Designing a minibinder against an ANTAR domain-containing protein

The target was an ANTAR domain-containing protein from Nonomuraea, with this sequence: MTRLPAGSENLTMYCVLIVVDTPGRRVSGARLRAALTDSAAGNDRTEHIFMDVRDGLLALVLYLRAADLDVARLKAEQLCRRAMAVATPPDALWMIRSTTVL

The starting binder was: SKEEEEKLFKKSAKLFKKIKKKIDKGEKVSEEEEVIFIALGNMFKSAEQFPGEEKLASFVFKN

In silico complex, binder last:
Amino acid sequence: MTRLPAGSENLTMYCVLIVVDTPGRRVSGARLRAALTDSAAGNDRTEHIFMDVRDGLLALVLYLRAADLDVARLKAEQLCRRAMAVATPPDALWMIRSTTVL
Amino acid sequence: SKEEEEKLFKKSAKLFKKIKKKIDKGEKVSEEEEVIFIALGNMFKSAEQFPGEEKLASFVFKN
Repeated sequence: MTRLPAGSENLTMYCVLIVVDTPGRRVSGARLRAALTDSAAGNDRTEHIFMDVRDGLLALVLYLRAADLDVARLKAEQLCRRAMAVATPPDALWMIRSTTVL
Repeated sequence: SKEEEEKLFKKSAKLFKKIKKKIDKGEKVSEEEEVIFIALGNMFKSAEQFPGEEKLASFVFKN
């Protein structure tokens, strides 16, 4: 057999929109971008990252590859949570408000 | 592939234009819609820097 089954070549690109509540805080966009880039290295490759950060709220636009839509949603949320944990103090309050796969 | 990216950019542009129409009509736009709108705007502004993506960014901002 000269080709592997679906697990090695069966990834589709998805665009995932995530909105995060950050009550009482304006998250540093530079820190968040760096954290997302570092978290995406290797196994969780993210093709593109875009954002808008405000007092109390932010949005991410993430382009990433996954086997299907449900996996894309989970990967995007996991990446977001890891990056937020790095970009904010341990006692920061934040929560994903919504996740939309386009 | 490039076709995948163009398809996703077009979906993103459709959402961006939908929110823009609400703003232009003076309809209420949620905080969530506003922050998404600006994030997508930043994406399209950044796409103007890449060869082959200039057309999509111009299309979004022109309309």

Structures and changes in binding alike were predicted by computer, not measured in the lab.

Upon the change L8W in the binder's first helix, the complex was predicted to form less readily. Leu8 had nestled against the target's Met13, Tyr14 and Tyr63, whereas tryptophan reached only Leu102, and the salt bridge from binder Glu4 to target Arg65 disappeared. The indole was probably too large for the site. The starting design remained the template, the best design so far, on which each candidate was built.

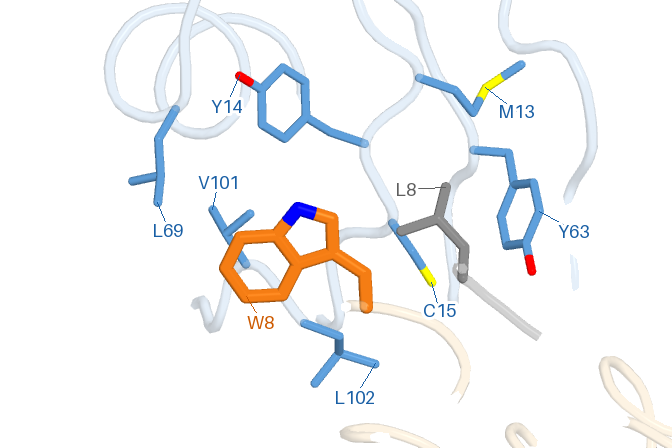
L8W, with the old side chain gray, the new one orange and target residues, including Met13, Tyr63 and Leu102, blue. Dashes in these pictures mark polar contacts in a single prediction; the discussion ignores those that don't recur across predictions.

The L8F candidate's predicted affinity was lower than the template's. Phenylalanine kept leucine's partners and added the target's Cys15, though binder Glu32 traded its hydrogen bond to target Ser98 for a salt bridge with Arg97. Together, the two aromatic candidates suggested that a smaller, aliphatic side chain suited position 8.

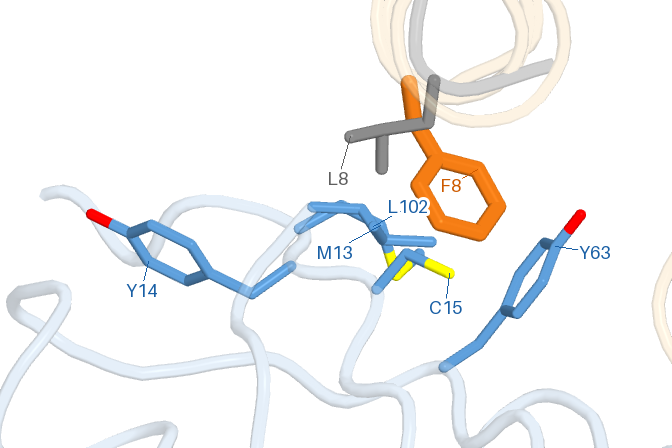
L8F among the target's Met13, Tyr14, Cys15 and Tyr63.

The binder with E4T, E5D and E32K was expected to bind far less avidly than the template. It could not be placed reliably on the target. The three glutamates had bonded to the target's Arg65, His48 and Ser98, respectively. Shortening two and reversing the charge of the third plausibly disrupted these links.

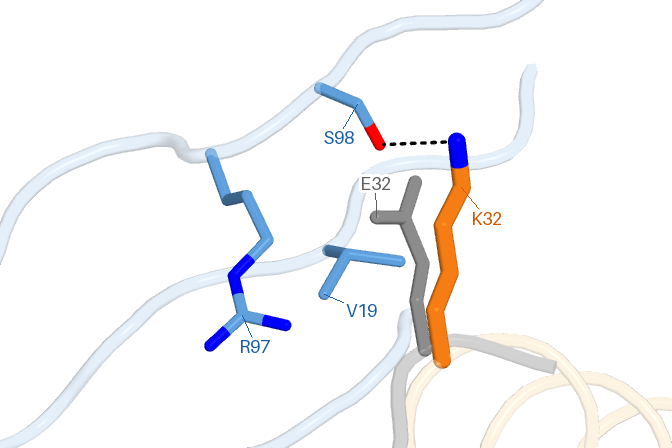
E32K with the target's Val19, Arg97 and Ser98.

With S1W, E5W and K11V, the modelled complex formed less readily. Binder Trp1 found no lasting partner, and Val11 rested on target Leu102 as lysine had. Trp5 spread across the target's Met13, Glu47, His48 and Tyr63 but lacked glutamate's hydrogen bond to His48, a loss that broader packing may not have repaid.

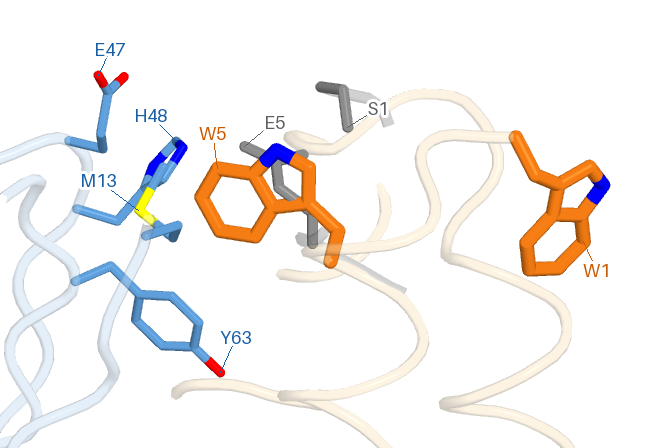
E5W and S1W with the target's Met13, Glu47, His48 and Tyr63.

For S46K, the computed affinity was about the same as the template's, and the change was not kept. Serine and lysine at this loop position both leaned on the target's Phe50, so the added length and charge apparently offered little.

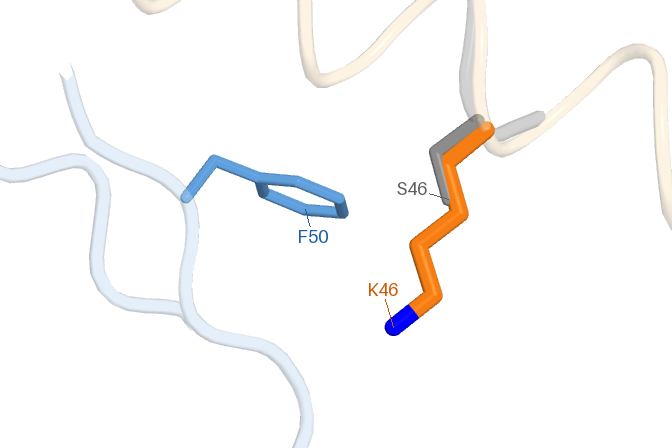
S46K beside the target's Phe50.

The binder with M43Q was predicted to bind more avidly, and it became the template. In the second helix, Met43 had packed against the target's Phe50 and Tyr63. Glutamine, of similar length, preserved both contacts and added a hydrogen bond to Tyr63. That bond was the likely source of the gain, which came even though binder Ser46 drew away from target Phe50.

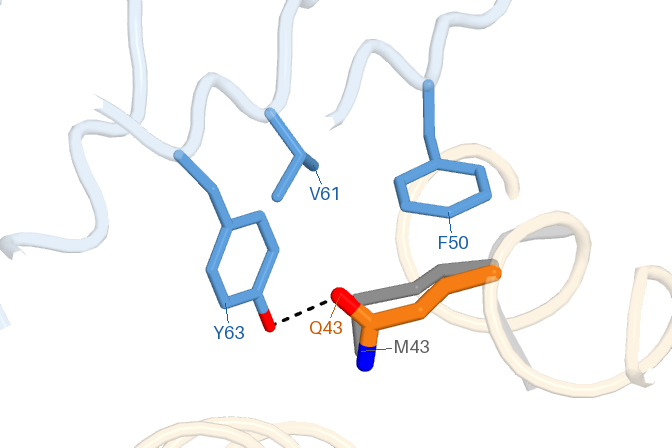
M43Q with the target's Phe50, Val61 and Tyr63.

Upon F50T in the binder's loop, the complex was predicted to form about as readily, and the template stood. The binder's Phe50 had touched the target's own Phe50, while threonine made no stable contact. Either that ring contact mattered little here, or new packing by binder Leu8 and Val35 offset its loss.

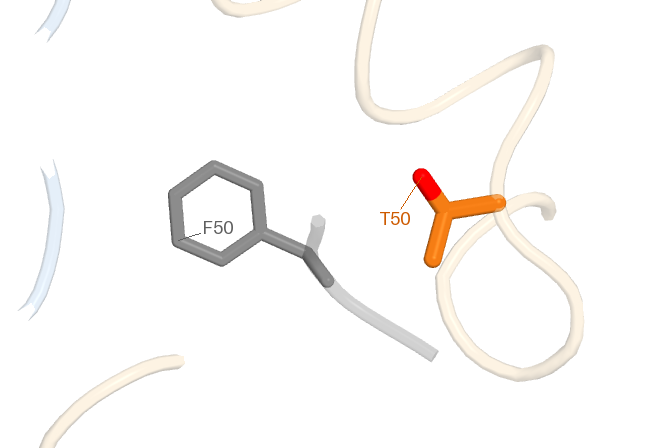
F50T, with the old binder laid onto the new pose and no target residue close enough to draw.

The candidate with E34K, V35A and N42V had a lower predicted affinity than the template. The binder shifted, and Lys34 lost glutamate's salt bridge to target Arg54. Val35 had sat among the target's Asp52, Arg54, Leu57, Leu58 and Ala59, but alanine reached only Val19. Binder Val42 could not reproduce asparagine's hydrogen bond to the backbone of target Met51. Any of these losses could have mattered.

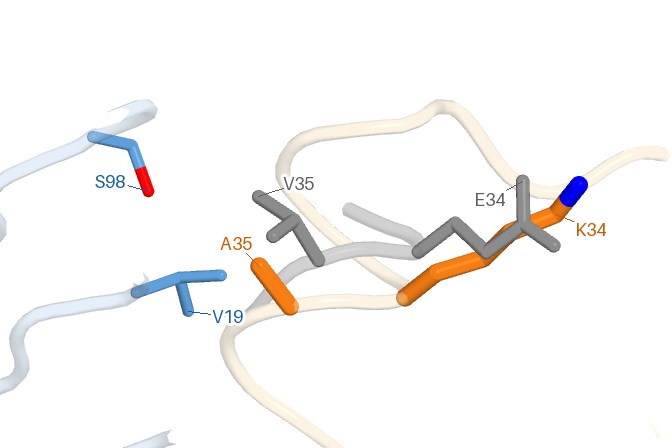
V35A and E34K with the target's Val19 and Ser98, the old binder laid onto the new pose.

With I38N, S58K and F61L, the binder was expected to bind more avidly, and all three changes entered the template. Ile38 had pressed a hydrocarbon against the target's charged Asp52, whereas asparagine both touched it and formed a hydrogen bond. Binder positions 58 and 61, in the third helix, had no lasting target contact before or after. The polar match made chemical sense, but its share of the gain was not isolated.

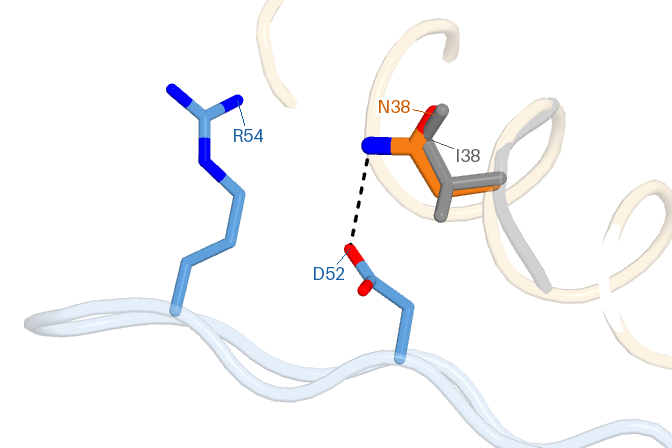
I38N beside the target's Asp52 and Arg54.

After E31Q, I36M, A39V and N42V, the modelled complex formed less readily. Binder position 31 stayed peripheral, Met36 added target Leu17, and Val39 touched much more of the target's strands than alanine had. However, the hydrogen bonds from binder positions 42 and 38 to the target's Met51 backbone and Asp52 vanished. Extra packing seemed a poor substitute for them.

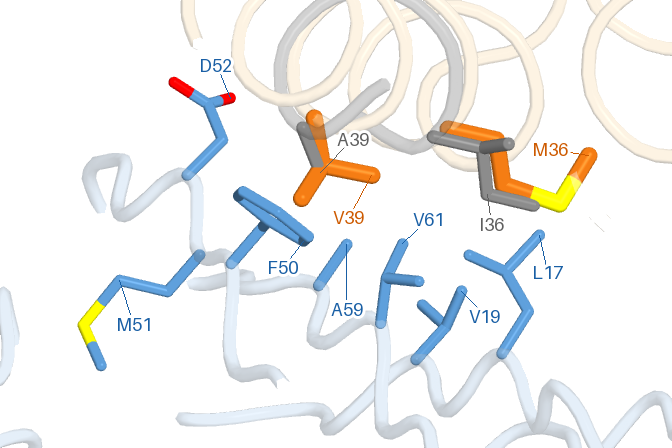
A39V and I36M with the target's Leu17, Val19, Met51 and Val61.

The predicted affinity with S46N, E48D and K55E roughly matched that of the template, which was retained. Binder Asn46 only grazed the target's Phe50, where serine had packed, and positions 48 and 55 stayed clear of the target. Little at the interface had changed.

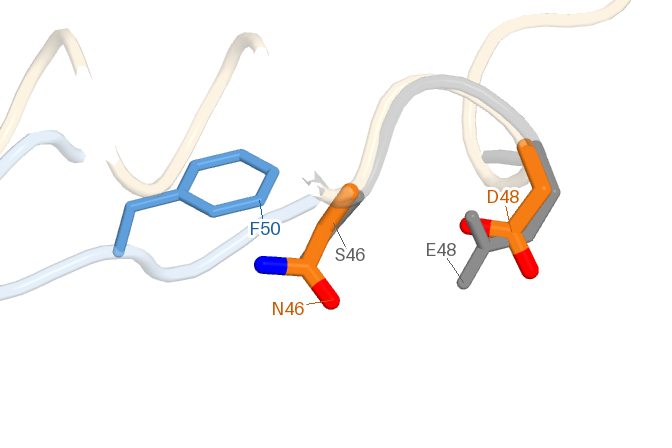
S46N and E48D with the target's Phe50.

The binder with E5S, E34P and N38S was predicted to bind less avidly than the template. Its Ser38 formed hydrogen bonds to the target's Asp52 and Arg54, but Ser5 gave up the bond to target His48, and Pro34 the salt bridge to Arg54. Proline, lacking a backbone amide hydrogen, may also have strained the second helix.

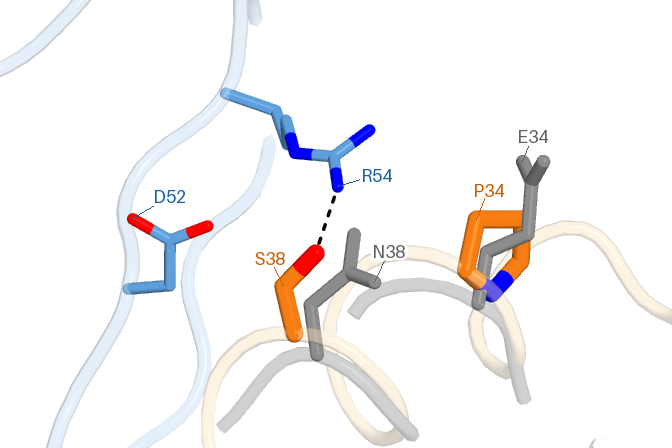
N38S and E34P with the target's Asp52 and Arg54.

Upon F9Y, N42F and F50D, the complex was computed to form less readily. Binder position 9 merely brushed target Tyr63 with either ring. Phe42 lay against target Asp52 and forfeited the hydrogen bond to Met51. The binder's Phe50, which by now rested on the target's His48, Phe50 and Tyr63, gave way to an aspartate that held none of them. Both losses probably contributed.

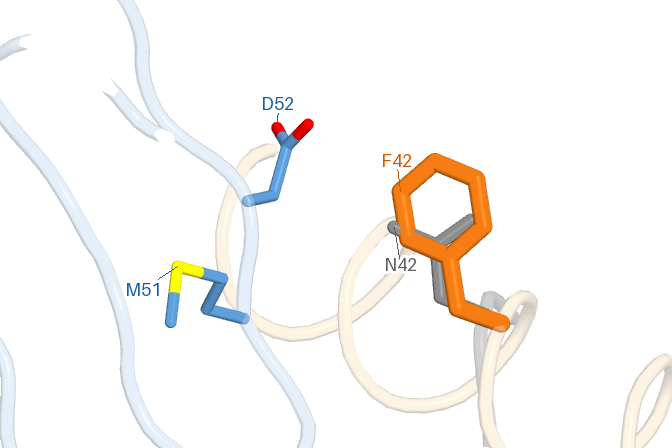
N42F beside the target's Met51 and Asp52.

The candidate with S1K, E4Q, E5K and E32L had a lower computed affinity than the template. Binder Lys1 found no partner, while Lys5 kept the bond to target His48 and gained a salt bridge with Glu47. Binder Gln4 still bonded to the backbone of target Met13 but lost the salt bridge to Arg65, and Leu32 could not bond to target Ser98. These losses may have outweighed the new charge pair.

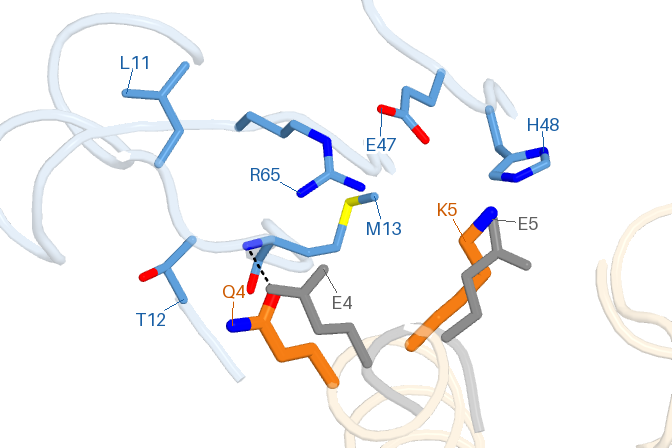
E4Q and E5K with the target's Met13, Glu47, His48 and Arg65.

The binder with S12W, A39Y and Q49H was expected to bind far less avidly than the template. No trustworthy arrangement of the complex emerged. Binder Ala39 had sat against target Met51, and Ser12 near target Tyr63 and Leu102, so large rings there may have wedged the proteins apart. Replacing binder Gln49 also put its hydrogen bond to target His48 at risk.

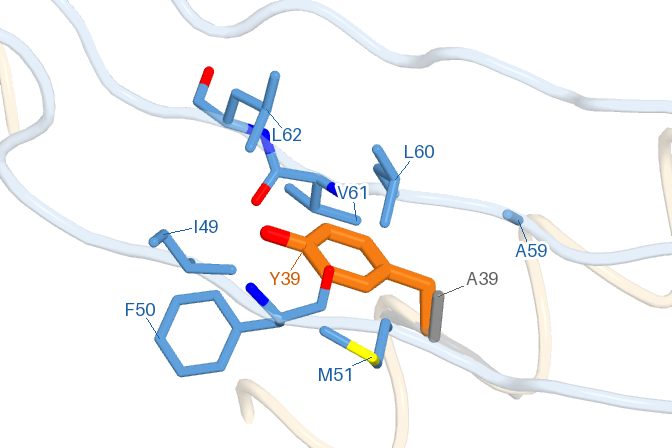
A39Y, laid onto the earlier design's pose, with the target's Phe50, Met51, Ala59 and Val61.

With E4Y, E31L, E34R and A39S, the predicted complex formed less readily. Binder Tyr4 kept the backbone bond to target Met13, Leu31 packed against target Arg54 and Leu57, and Ser39 still touched target Met51. The salt bridges to the target's Arg65 and Arg54 were both gone, however, which again suggested that these arginines favored acidic partners.

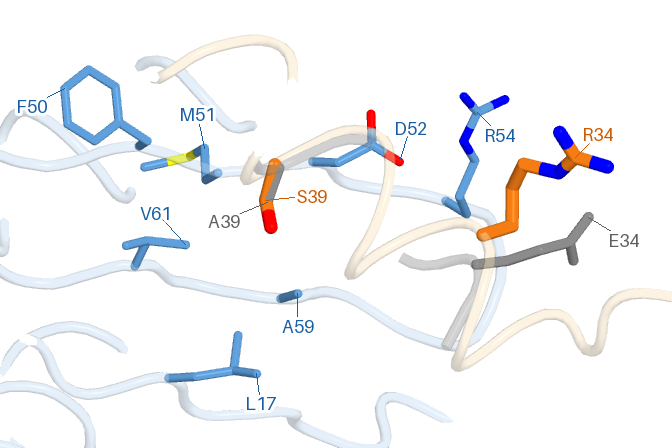
A39S and E34R with the target's Met51, Asp52, Arg54 and Ala59.

For I36Y, A39V, N42K and F50H, the modelled affinity fell below the template's. Binder Tyr36 gained a hydrogen bond to target Thr100, and Lys42 kept the bond to target Met51 while pairing with Asp52. Against that, binder His50 left the interface and Asn38 lost its hydrogen bond to Asp52. That bond had now broken in both candidates containing Val39, hinting at crowding.

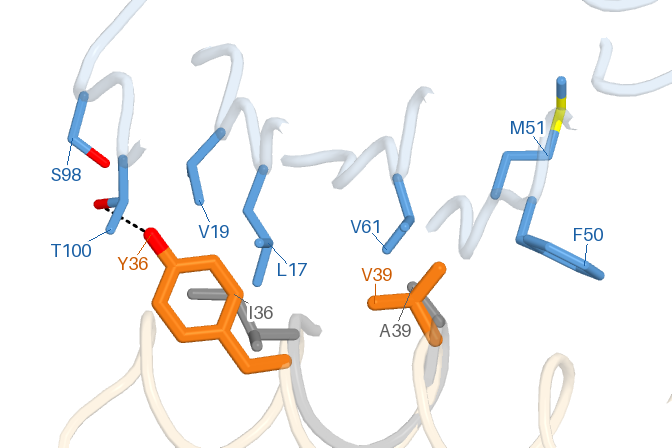
A39V and I36Y with the target's Leu17, Val19, Met51 and Thr100.

The binder with K17L, S46N, E53M and K62D was predicted to bind more avidly, and it became the template. Its Asn46 only skimmed target Phe50, loosening serine's contact, and the other three positions had no steady partner on the target before or after. The contacts did not explain this gain.

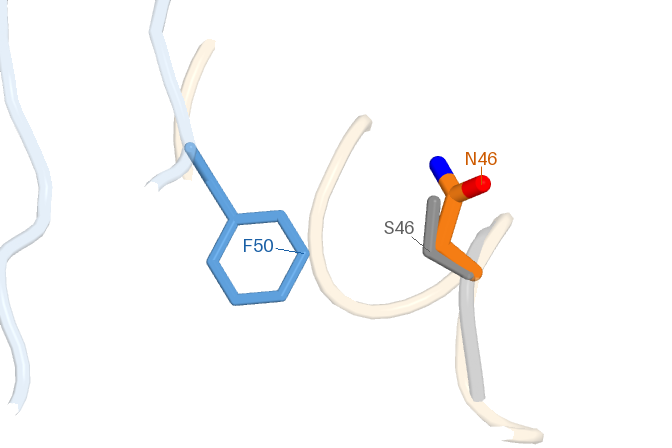
S46N beside the target's Phe50.

Upon V35W, A39L, Q43I and F50I, the complex was predicted to form far less readily. The binder had no dependable placement. Its Val35 and Ala39 had fitted closely around target Ala59, probably leaving no room for tryptophan and leucine. Isoleucine could supply neither Gln43's hydrogen bond to target Tyr63 nor the flat ring of binder Phe50.

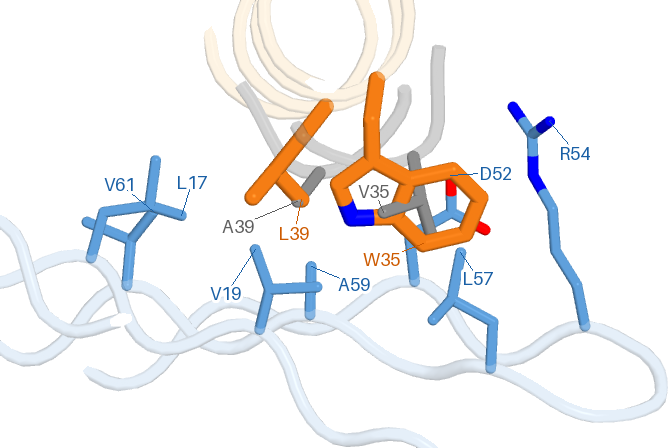
V35W and A39L with the target's Val19, Asp52, Arg54, Leu57 and Ala59.

The best design overall carried K17L, I38N, M43Q, S46N, E53M, S58K, F61L and K62D, and was predicted to bind far better than the starting binder. Its sequence was: SKEEEEKLFKKSAKLFLKIKKKIDKGEKVSEEEEVIFNALGNQFKNAEQFPGMEKLAKFVLDN

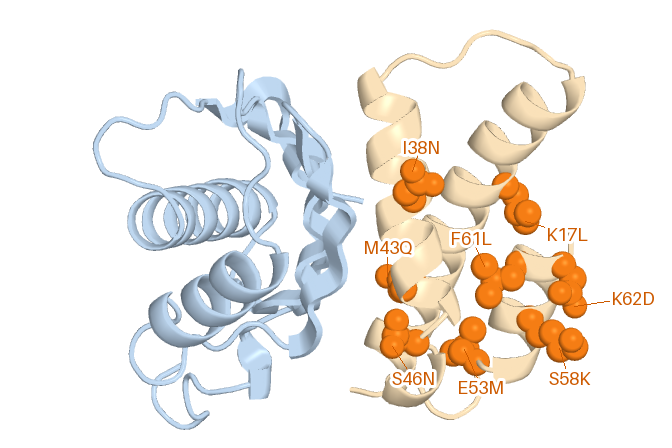
The final complex, with the target pale blue, the binder pale orange and side chains that differ from the start as orange spheres.

The predictions favored a binder that covered the target's strands with modestly sized hydrophobic side chains. Binder Leu8 lay against the target's Met13, Tyr14, Cys15 and Tyr63. In the second helix, Val35 filled the patch around target Leu57 and Ala59, while Ile36, Ala39 and Leu40 met the target's Val19, Met51 and Val61, respectively.

Around this core, they favored matched polar partners: glutamates at binder positions 4 and 34 for the target's Arg65 and Arg54, and hydrogen-bonding groups at 5, 32 and 42 for its His48, Ser98 and Met51 backbone. Glutamine at 43, bonding to target Tyr63, was the only gain traced to a single change. Asparagine at 38 arrived in a favorable group, though its hydrogen bond to target Asp52 was absent from the final model. The binder's Gln49 and Phe50 covered the target's His48 and Phe50, although threonine had once been tolerated at binder position 50.

The predictions disfavored aromatic rings at binder position 8. They also went against candidates that enlarged Ala39, resized Val35, replaced Asn42 or removed the acids facing the target's arginines, though those lessons came from combined changes. Additional packing was generally not rewarded when it came at the cost of an existing hydrogen bond or salt bridge.